The target is an OTU domain-containing protein from Acidobacteriota, possibly a single domain of it.

Target sequence: MRSFDHDPIAVGKPNWLPLEMLLAPSECEDYMYMGRAGDIELYKHRWTRRYLNISSDGRCFYRLANGTYIEISRDEAIRHVSS

Starting binder sequence: SERELREFARRELDEDDEFNREILRWLRDGLGGDGSAAAREEALDFLRSLARQQAAWVRRRAAQ

Predicted starting complex, target first:
């Protein structure tokens, strides 16, 4: 199995729960499930094509160029995916 | 078809995002002539998953 940087992406059944806990249903419709790195679910915004990365416990993360995830606030994550 | 799946992926993955570039590189490597059959099927399964999500999204919007 090939990996993406540090953690392999698991292409399995989509887990929408972390996104649904963060956003309204109408907002969730604009995301594509791209997979999971560890316990972080990776959702790509269909229009901006940027990522909202959310762990199973609801924490938001920004992916650095070296593949490391750093925790950021909900507001920071939404600003990133919206800009 | 595989060509249609590749074209779809290029439209969906913005090269400005480092993770999207990594995915595109991963897809190119798996679908290239040097890739193993297992790597090829893994890449195709990923593309099919994205295509299914796109189709579902289009149907949801059409139902509104």
């Amino acid at each position: 199995m090939r990996s993406f940087d540090h953690d392999p992406i698991a292409v399995g059944k989509p887990n929408w729960l972390p996104l649904e806990m963060l956003l309204a249903p109408s907002e969730c419709e604009d995301y594509m499930y791209m997979g999971r790195a560890g316990d972080i679910e990776l959702y790509k915004h269909r229009w901006t094509r940027r990522y909202l990365n959310i762990s199973s416990d609801g924490r938001c993360f920004y992916r650095l160029a070296n593949g490391t995830y750093i925790e950021i606030s909900r507001d920071e994550a939404i600003r990133h995916v919206s800009s | 078809s595989e060509r249609e799946l590749r074209e779809f992926a290029r439209r969906e993955l913005d090269e400005d995002d480092e993770f999207n570039r990594e995915i595109l590189r991963w897809l190119r490597d798996g679908l290239g002539g040097d890739g193993s059959a297992a790597a090829r099927e893994e890449a195709l399964d990923f593309l099919r998953s994205l295509a299914r999500q796109q189709a579902a999204w289009v149907r949801r919007r059409a139902a509104q």

Every structure and effect described here rests on computation rather than measurement.

## Design 1: Glu22Pro

The thing to know about the binder replacement Glu22Pro is that it weakens the predicted interaction. Glu22, in helix 2, lies against the target's Phe4 and forms a salt bridge with its Arg63. The variant cannot be placed reliably, plausibly because proline removes the charge and disturbs the helix. The starting binder remains the running best.

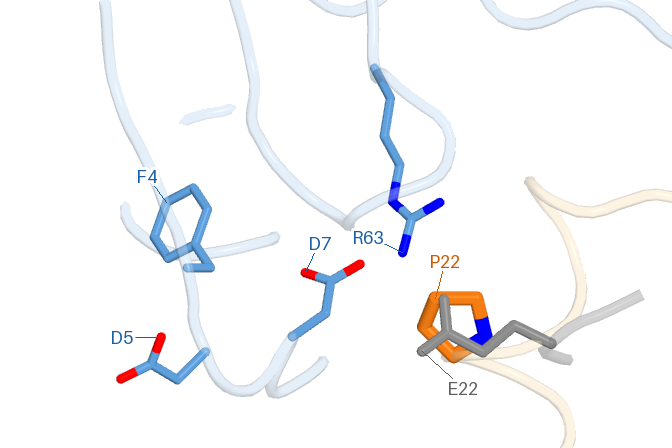
Glu22Pro, with the old side chain in gray, the new one in orange and target residues, including Phe4 and Arg63, in blue. The close-ups each come from a single predicted structure, whose polar contacts are dashed; the text counts only contacts that most of the models share.

## Design 2: Phe8Arg+Asp29Pro+Phe46Tyr

With Phe8Arg+Asp29Pro+Phe46Tyr introduced, predicted affinity falls sharply. Beforehand, Phe8 in helix 1 grazes target Met32, Asp29 in helix 2 has no lasting partner, and Phe46 in helix 3 rests on target Met34. No dependable complex emerges, and the set is dropped. A helical proline is a reasonable suspect, but the three effects cannot be separated.

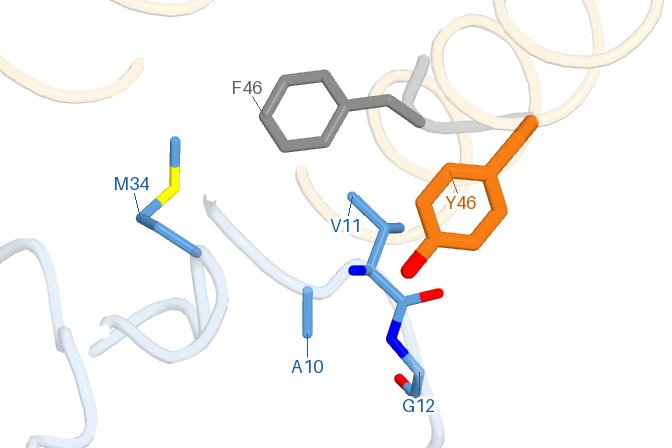
Phe46Tyr near target Val11 and Met34, with the variant laid onto the earlier design's pose.

## Design 3: Glu12Phe

From what the model says, Glu12Phe likely has little effect on binding. This helix 1 position loses its salt bridge to target Lys44 but keeps a backbone hydrogen bond to that residue and its packing against target Met32. The salt bridge appears dispensable, although new packing elsewhere may compensate. Glu12 stays.

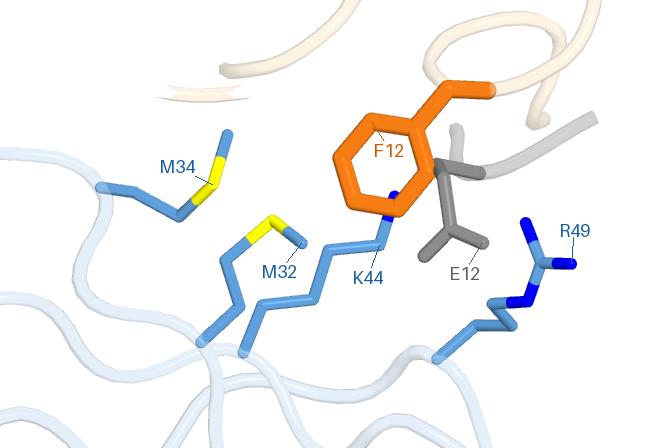
Glu12Phe beside target Met32 and Lys44.

## Design 4: Gln53Ile

According to the prediction, the Gln53Ile variant binds far worse than the running best. Gln53, in helix 3, fits against target Met32 and Tyr33, hydrogen-bonds to the backbone of Tyr33, and makes a backbone hydrogen bond with target Arg46. Isoleucine's branched side chain cannot form hydrogen bonds, which may explain why the variant finds no convincing position. Gln53 is retained.

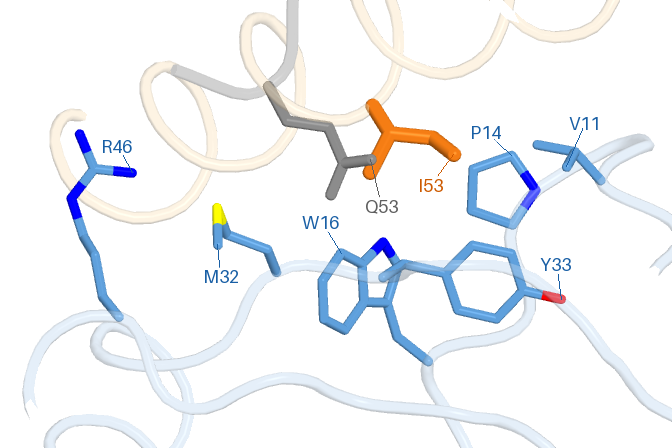
Gln53Ile among target Met32, Tyr33 and Arg46.

## Design 5: Asp17Gln+Glu42Phe+Phe46Ile

The main point about Asp17Gln+Glu42Phe+Phe46Ile is that it greatly weakens the modelled interaction. In the running best, loop residue Asp17 leans on target Tyr51, while in helix 3 Glu42 has no consistent contact and Phe46 meets target Met34. Losing the ring at position 46 may matter, but the variant's placement is too uncertain to assign blame. None of the three is kept.

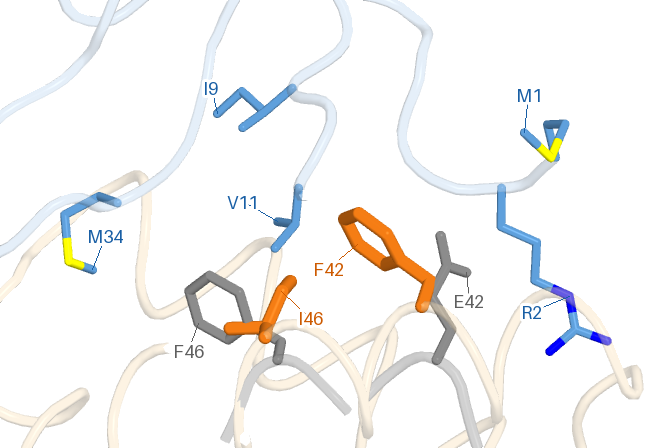
Glu42Phe+Phe46Ile with target Ile9, Val11 and Met34.

## Design 6: Gln53His

With Gln53His in place, computed affinity drops steeply, and no reliable bound arrangement is found. Histidine can form hydrogen bonds, but its rigid ring presumably cannot meet the backbone of target Tyr33 as the flexible glutamine does. Polarity alone seems insufficient here, and glutamine stays.

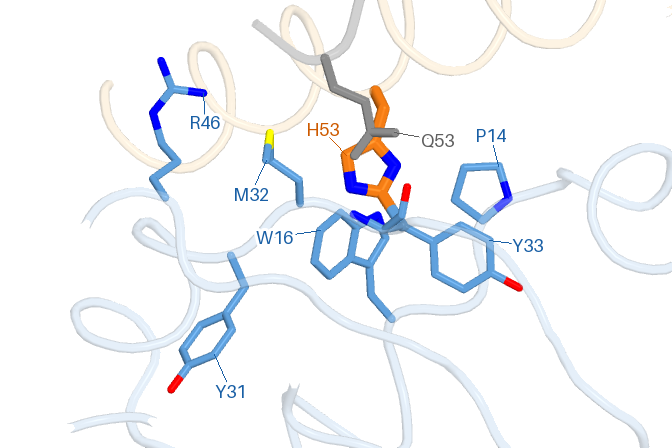
Gln53His near target Met32, Tyr33 and Arg46.

## Design 7: Gln54Ser

The model suggests that Gln54Ser leaves binding about the same. Serine preserves the hydrogen bond from this helix 3 position to target Arg46, so a smaller polar group apparently suffices. Nearby bonds rearrange, with binder Trp57 trading the backbone of target Glu29 for target Asp30. The replacement is not carried forward.

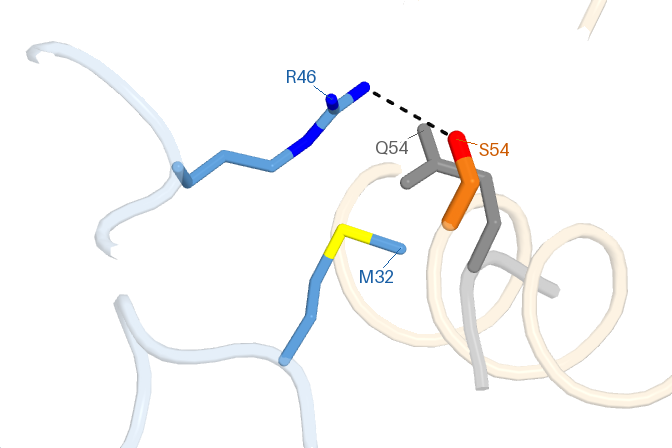
Gln54Ser beside target Met32 and Arg46.

## Design 8: Ile23Phe

The Ile23Phe variant is predicted to bind worse than the running best. Ile23, in helix 2, sits against target Phe4. Phenylalanine is also hydrophobic, but its larger, flat ring may fit the space poorly. The variant has no trustworthy placement to confirm this, and Ile23 is kept.

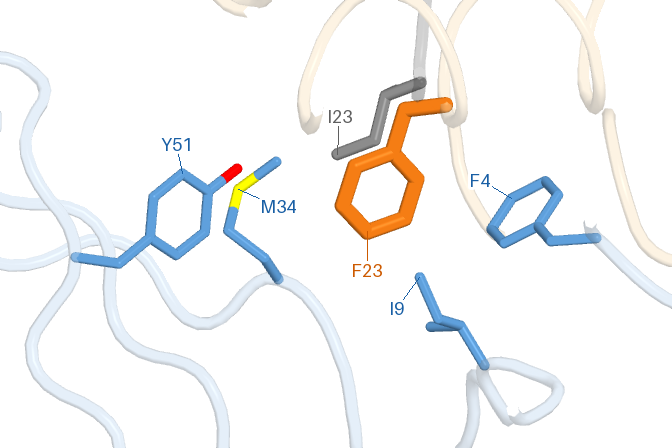
Ile23Phe among target Phe4, Ile9, Met34 and Tyr51.

## Design 9: Trp26Tyr

What matters about Trp26Tyr is that it weakens the computed interaction. Trp26 lies one turn further along helix 2 and also touches target Phe4. Tyrosine offers less aromatic surface, a possible cause of the loss, though its own contacts cannot be established. The running best is unchanged.

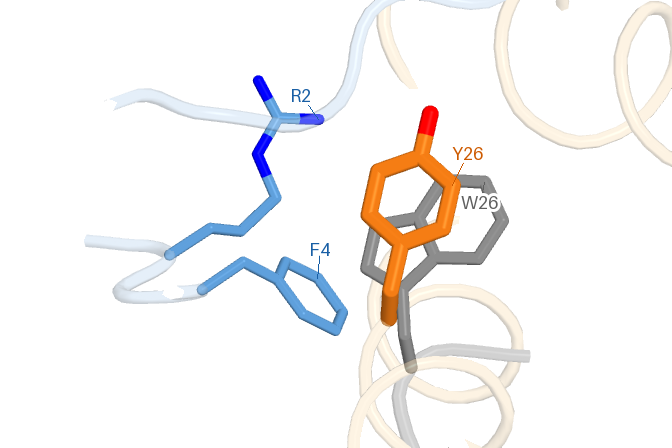
Trp26Tyr near target Arg2 and Phe4.

## Design 10: Arg11Glu+Asp17Asn+Phe19Gln

With Arg11Glu+Asp17Asn+Phe19Gln introduced, predicted affinity holds roughly steady. Position 11, in helix 1, loses a glancing contact with target Arg49. Position 17 exchanges packing on target Tyr51 for a hydrogen bond to the backbone of Arg49. In helix 2, Gln19 gives up phenylalanine's contacts with target Phe4 and Leu42, keeps those with Tyr51 and Arg63, and bonds to target Asn53. Gains and losses may cancel, and the set is not adopted.

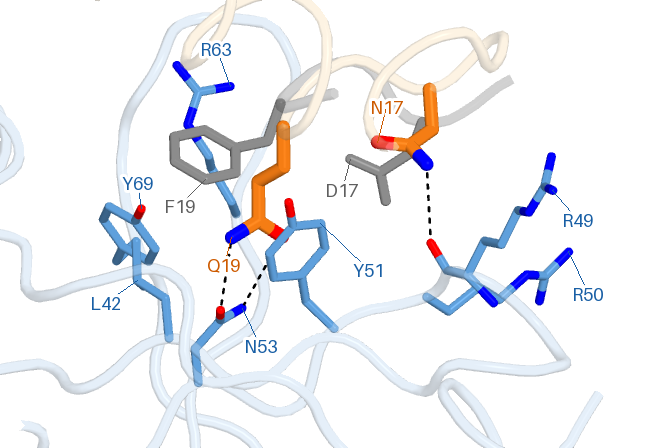
Asp17Asn+Phe19Gln with target Arg49, Tyr51, Asn53 and Arg63.

## Design 11: Gly30Tyr

Going by the model, Gly30Tyr likely makes no real difference to binding. Neither residue at this helix 2 position holds a steady contact with the target, so the added ring seems to have nothing to grip. Gly30 remains.

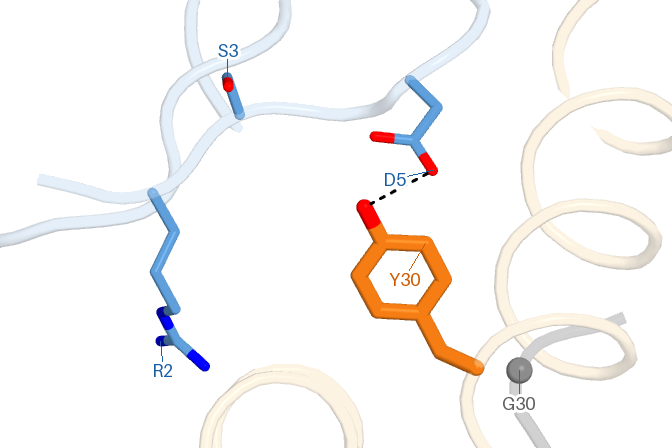
Gly30Tyr with target Arg2, Ser3 and Asp5.

## Design 12: Asp17Glu

According to the prediction, the Asp17Glu variant binds better than the running best, and it takes over that role. The loop side chain grows by one methylene group, keeping its charge and its contact with target Tyr51. Elsewhere, binder Ser49 comes against target Val11, and binder Glu22 leaves target Phe4. These shifts do not clearly explain the gain.

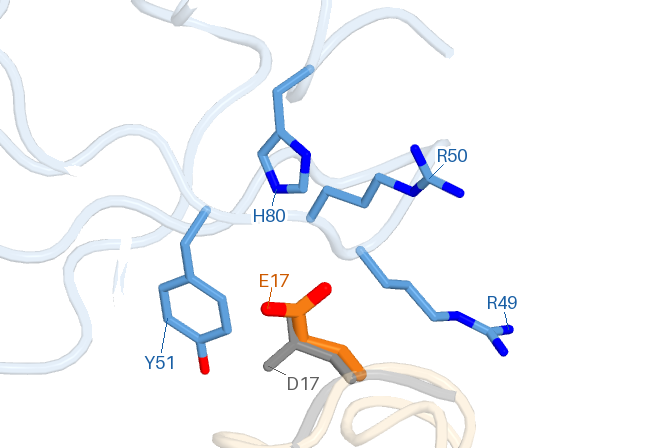
Asp17Glu beside target Arg49, Arg50 and Tyr51.

## Design 13: Phe19Gln+Asn20Asp+Phe46Tyr

The thing to know about Phe19Gln+Asn20Asp+Phe46Tyr is that it strengthens the predicted interaction. In the running best, Phe19 touches target His6, Leu42, Tyr51 and Arg63; glutamine keeps the last two and hydrogen-bonds to target Asn53. Next door, Asp20 preserves asparagine's packing and hydrogen bond with target Tyr51, but swaps a bond to the backbone of target Arg49 for a salt bridge with target Lys44. Binder Glu12 moves its own salt bridge from Lys44 to Arg49.

Phe46, which by now rests on target Pro8 and Val11, gives way to a tyrosine that meets target Ile9, Ala10 and Met34 and bonds to the Met34 backbone. Each replacement thus finds a new polar partner, although this design cannot apportion the credit. All three enter the running best.

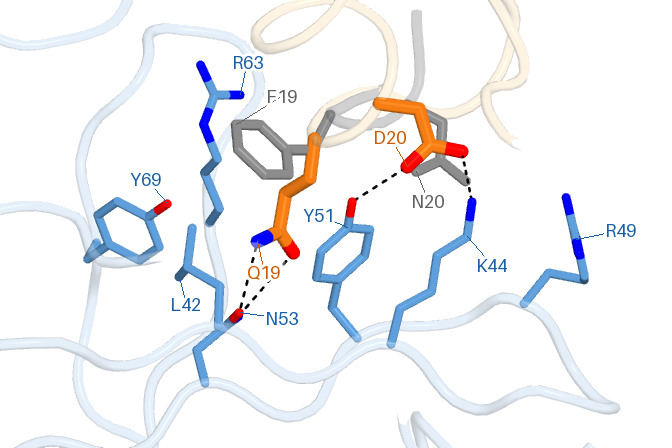
Phe19Gln+Asn20Asp among target Lys44, Tyr51, Asn53 and Arg63.

## Design 14: Leu50Phe

Once Leu50Phe is introduced, expected affinity falls a long way. Both side chains reach from helix 3 to target Met32 and Met34, but with phenylalanine binder Gln53 loses its contact with Met32. Further off, binder Arg11 loses a backbone hydrogen bond to target Arg49, and binder Glu17 leaves target Tyr51. The bulkier ring may lever the binder out of its seat, despite added packing on target Val11. Leu50 stays.

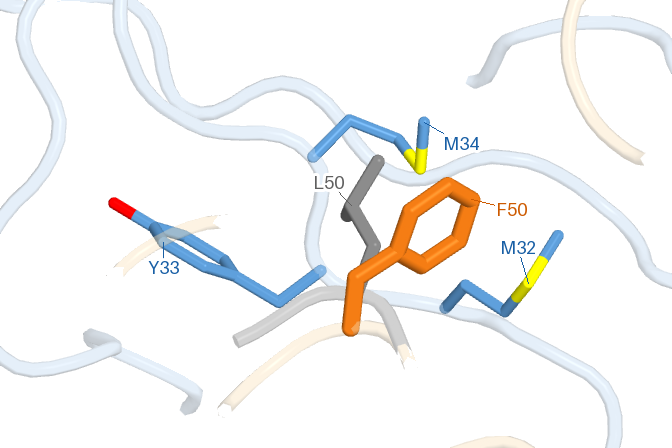
Leu50Phe against target Met32, Tyr33 and Met34.

## Design 15: Gln53Leu

From what the model says, Gln53Leu likely diminishes binding. Leucine lies against target Pro14 and Tyr33, but lacks glutamine's contact with target Met32 and its hydrogen bonds to Tyr33 and target Arg46. Together with the isoleucine and histidine results, this suggests that the site needs both the reach and the amide of glutamine, which is retained.

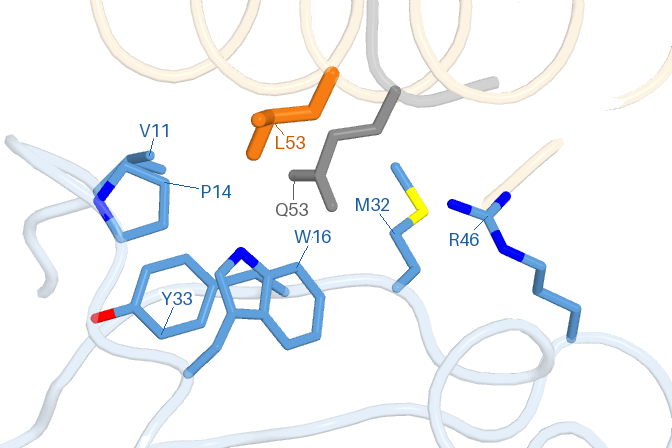
Gln53Leu among target Pro14, Met32, Tyr33 and Arg46.

## Design 16: Tyr46Phe

In the prediction, the Tyr46Phe variant binds far worse than the running best. The ring still touches target Met34 and shifts from target Ile9 and Ala10 to Val11, but the hydrogen bond to the Met34 backbone disappears. Since only a hydroxyl is removed, that bond is probably a major anchor, and Tyr46 is kept. By inference, design 2 fares poorly because of its other replacements or its different background.

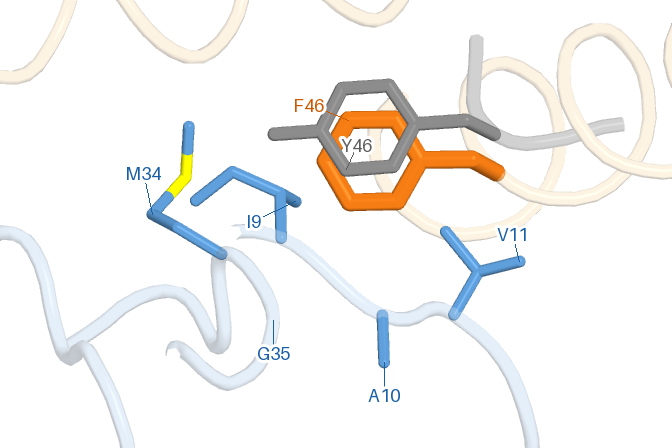
Tyr46Phe beside target Ile9, Ala10, Val11 and Met34.

## Design 17: Glu17Asn

The point to note about Glu17Asn is that it strengthens the modelled interaction. Glutamate's packing against target Tyr51 is replaced by a hydrogen bond to the backbone of target Arg49, which may secure the binder's loop. The same bond appears without a net gain in design 10, where the accompanying residues differ and could mask its benefit. Asn17 is carried forward.

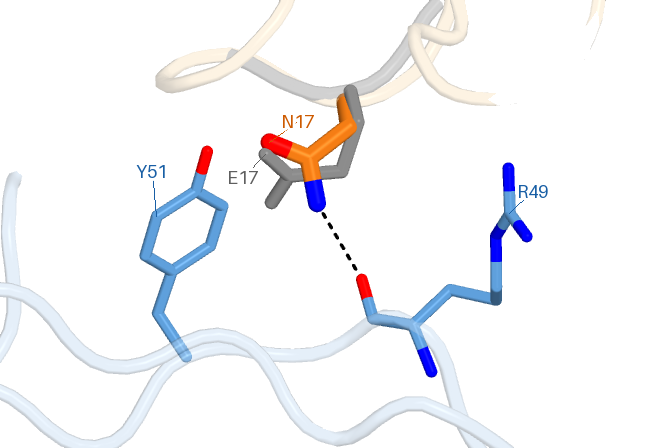
Glu17Asn with target Arg49 and Tyr51.

## What the target asks of a binder

The best overall is design 17, which differs from the start by Asp17Asn+Phe19Gln+Asn20Asp+Phe46Tyr. It is predicted to bind far better than the starting binder, and its interface is modelled with confidence.

Final binder sequence: SERELREFARRELDEDNEQDREILRWLRDGLGGDGSAAAREEALDYLRSLARQQAAWVRRRAAQ

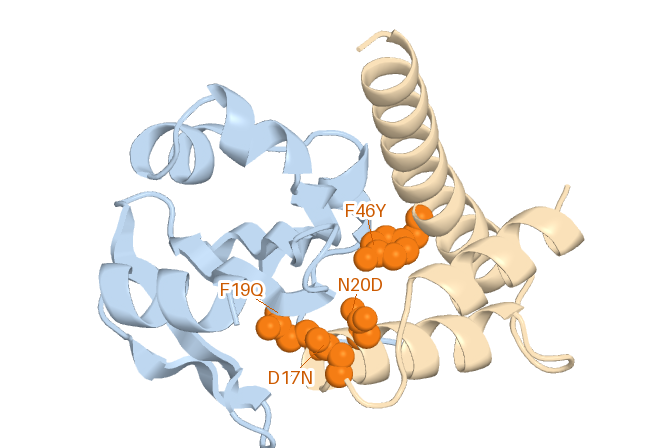
The whole final complex, with the target in pale blue, the binder in pale orange and the side chains that differ from the start as orange spheres.

The predictions favor a binder that combines snug packing with hydrogen bonds to the target's backbone. The evidence is clearest in helix 3, where Tyr46 bonds to the backbone of target Met34 and Gln53 to that of target Tyr33. Between them, binder position 50 suits a leucine-sized hydrophobic side chain against target Met32 and Met34.

In the loop and early helix 2, the preference is for polar residues: Asn17 for the backbone of target Arg49, Gln19 for target Asn53, and Asp20 for target Lys44 and Tyr51. Gln19 and Asp20 are supported only as part of a combination. Further along, binder Ile23 and Trp26 supply hydrophobic cover for target Phe4. Binder positions 12, 30 and 54 each tolerate the one alternative tried.

The predictions disfavor removing the hydroxyl of Tyr46, replacing Gln53, putting phenylalanine at position 23 or 50, shrinking Trp26 to tyrosine, and placing proline within helix 2.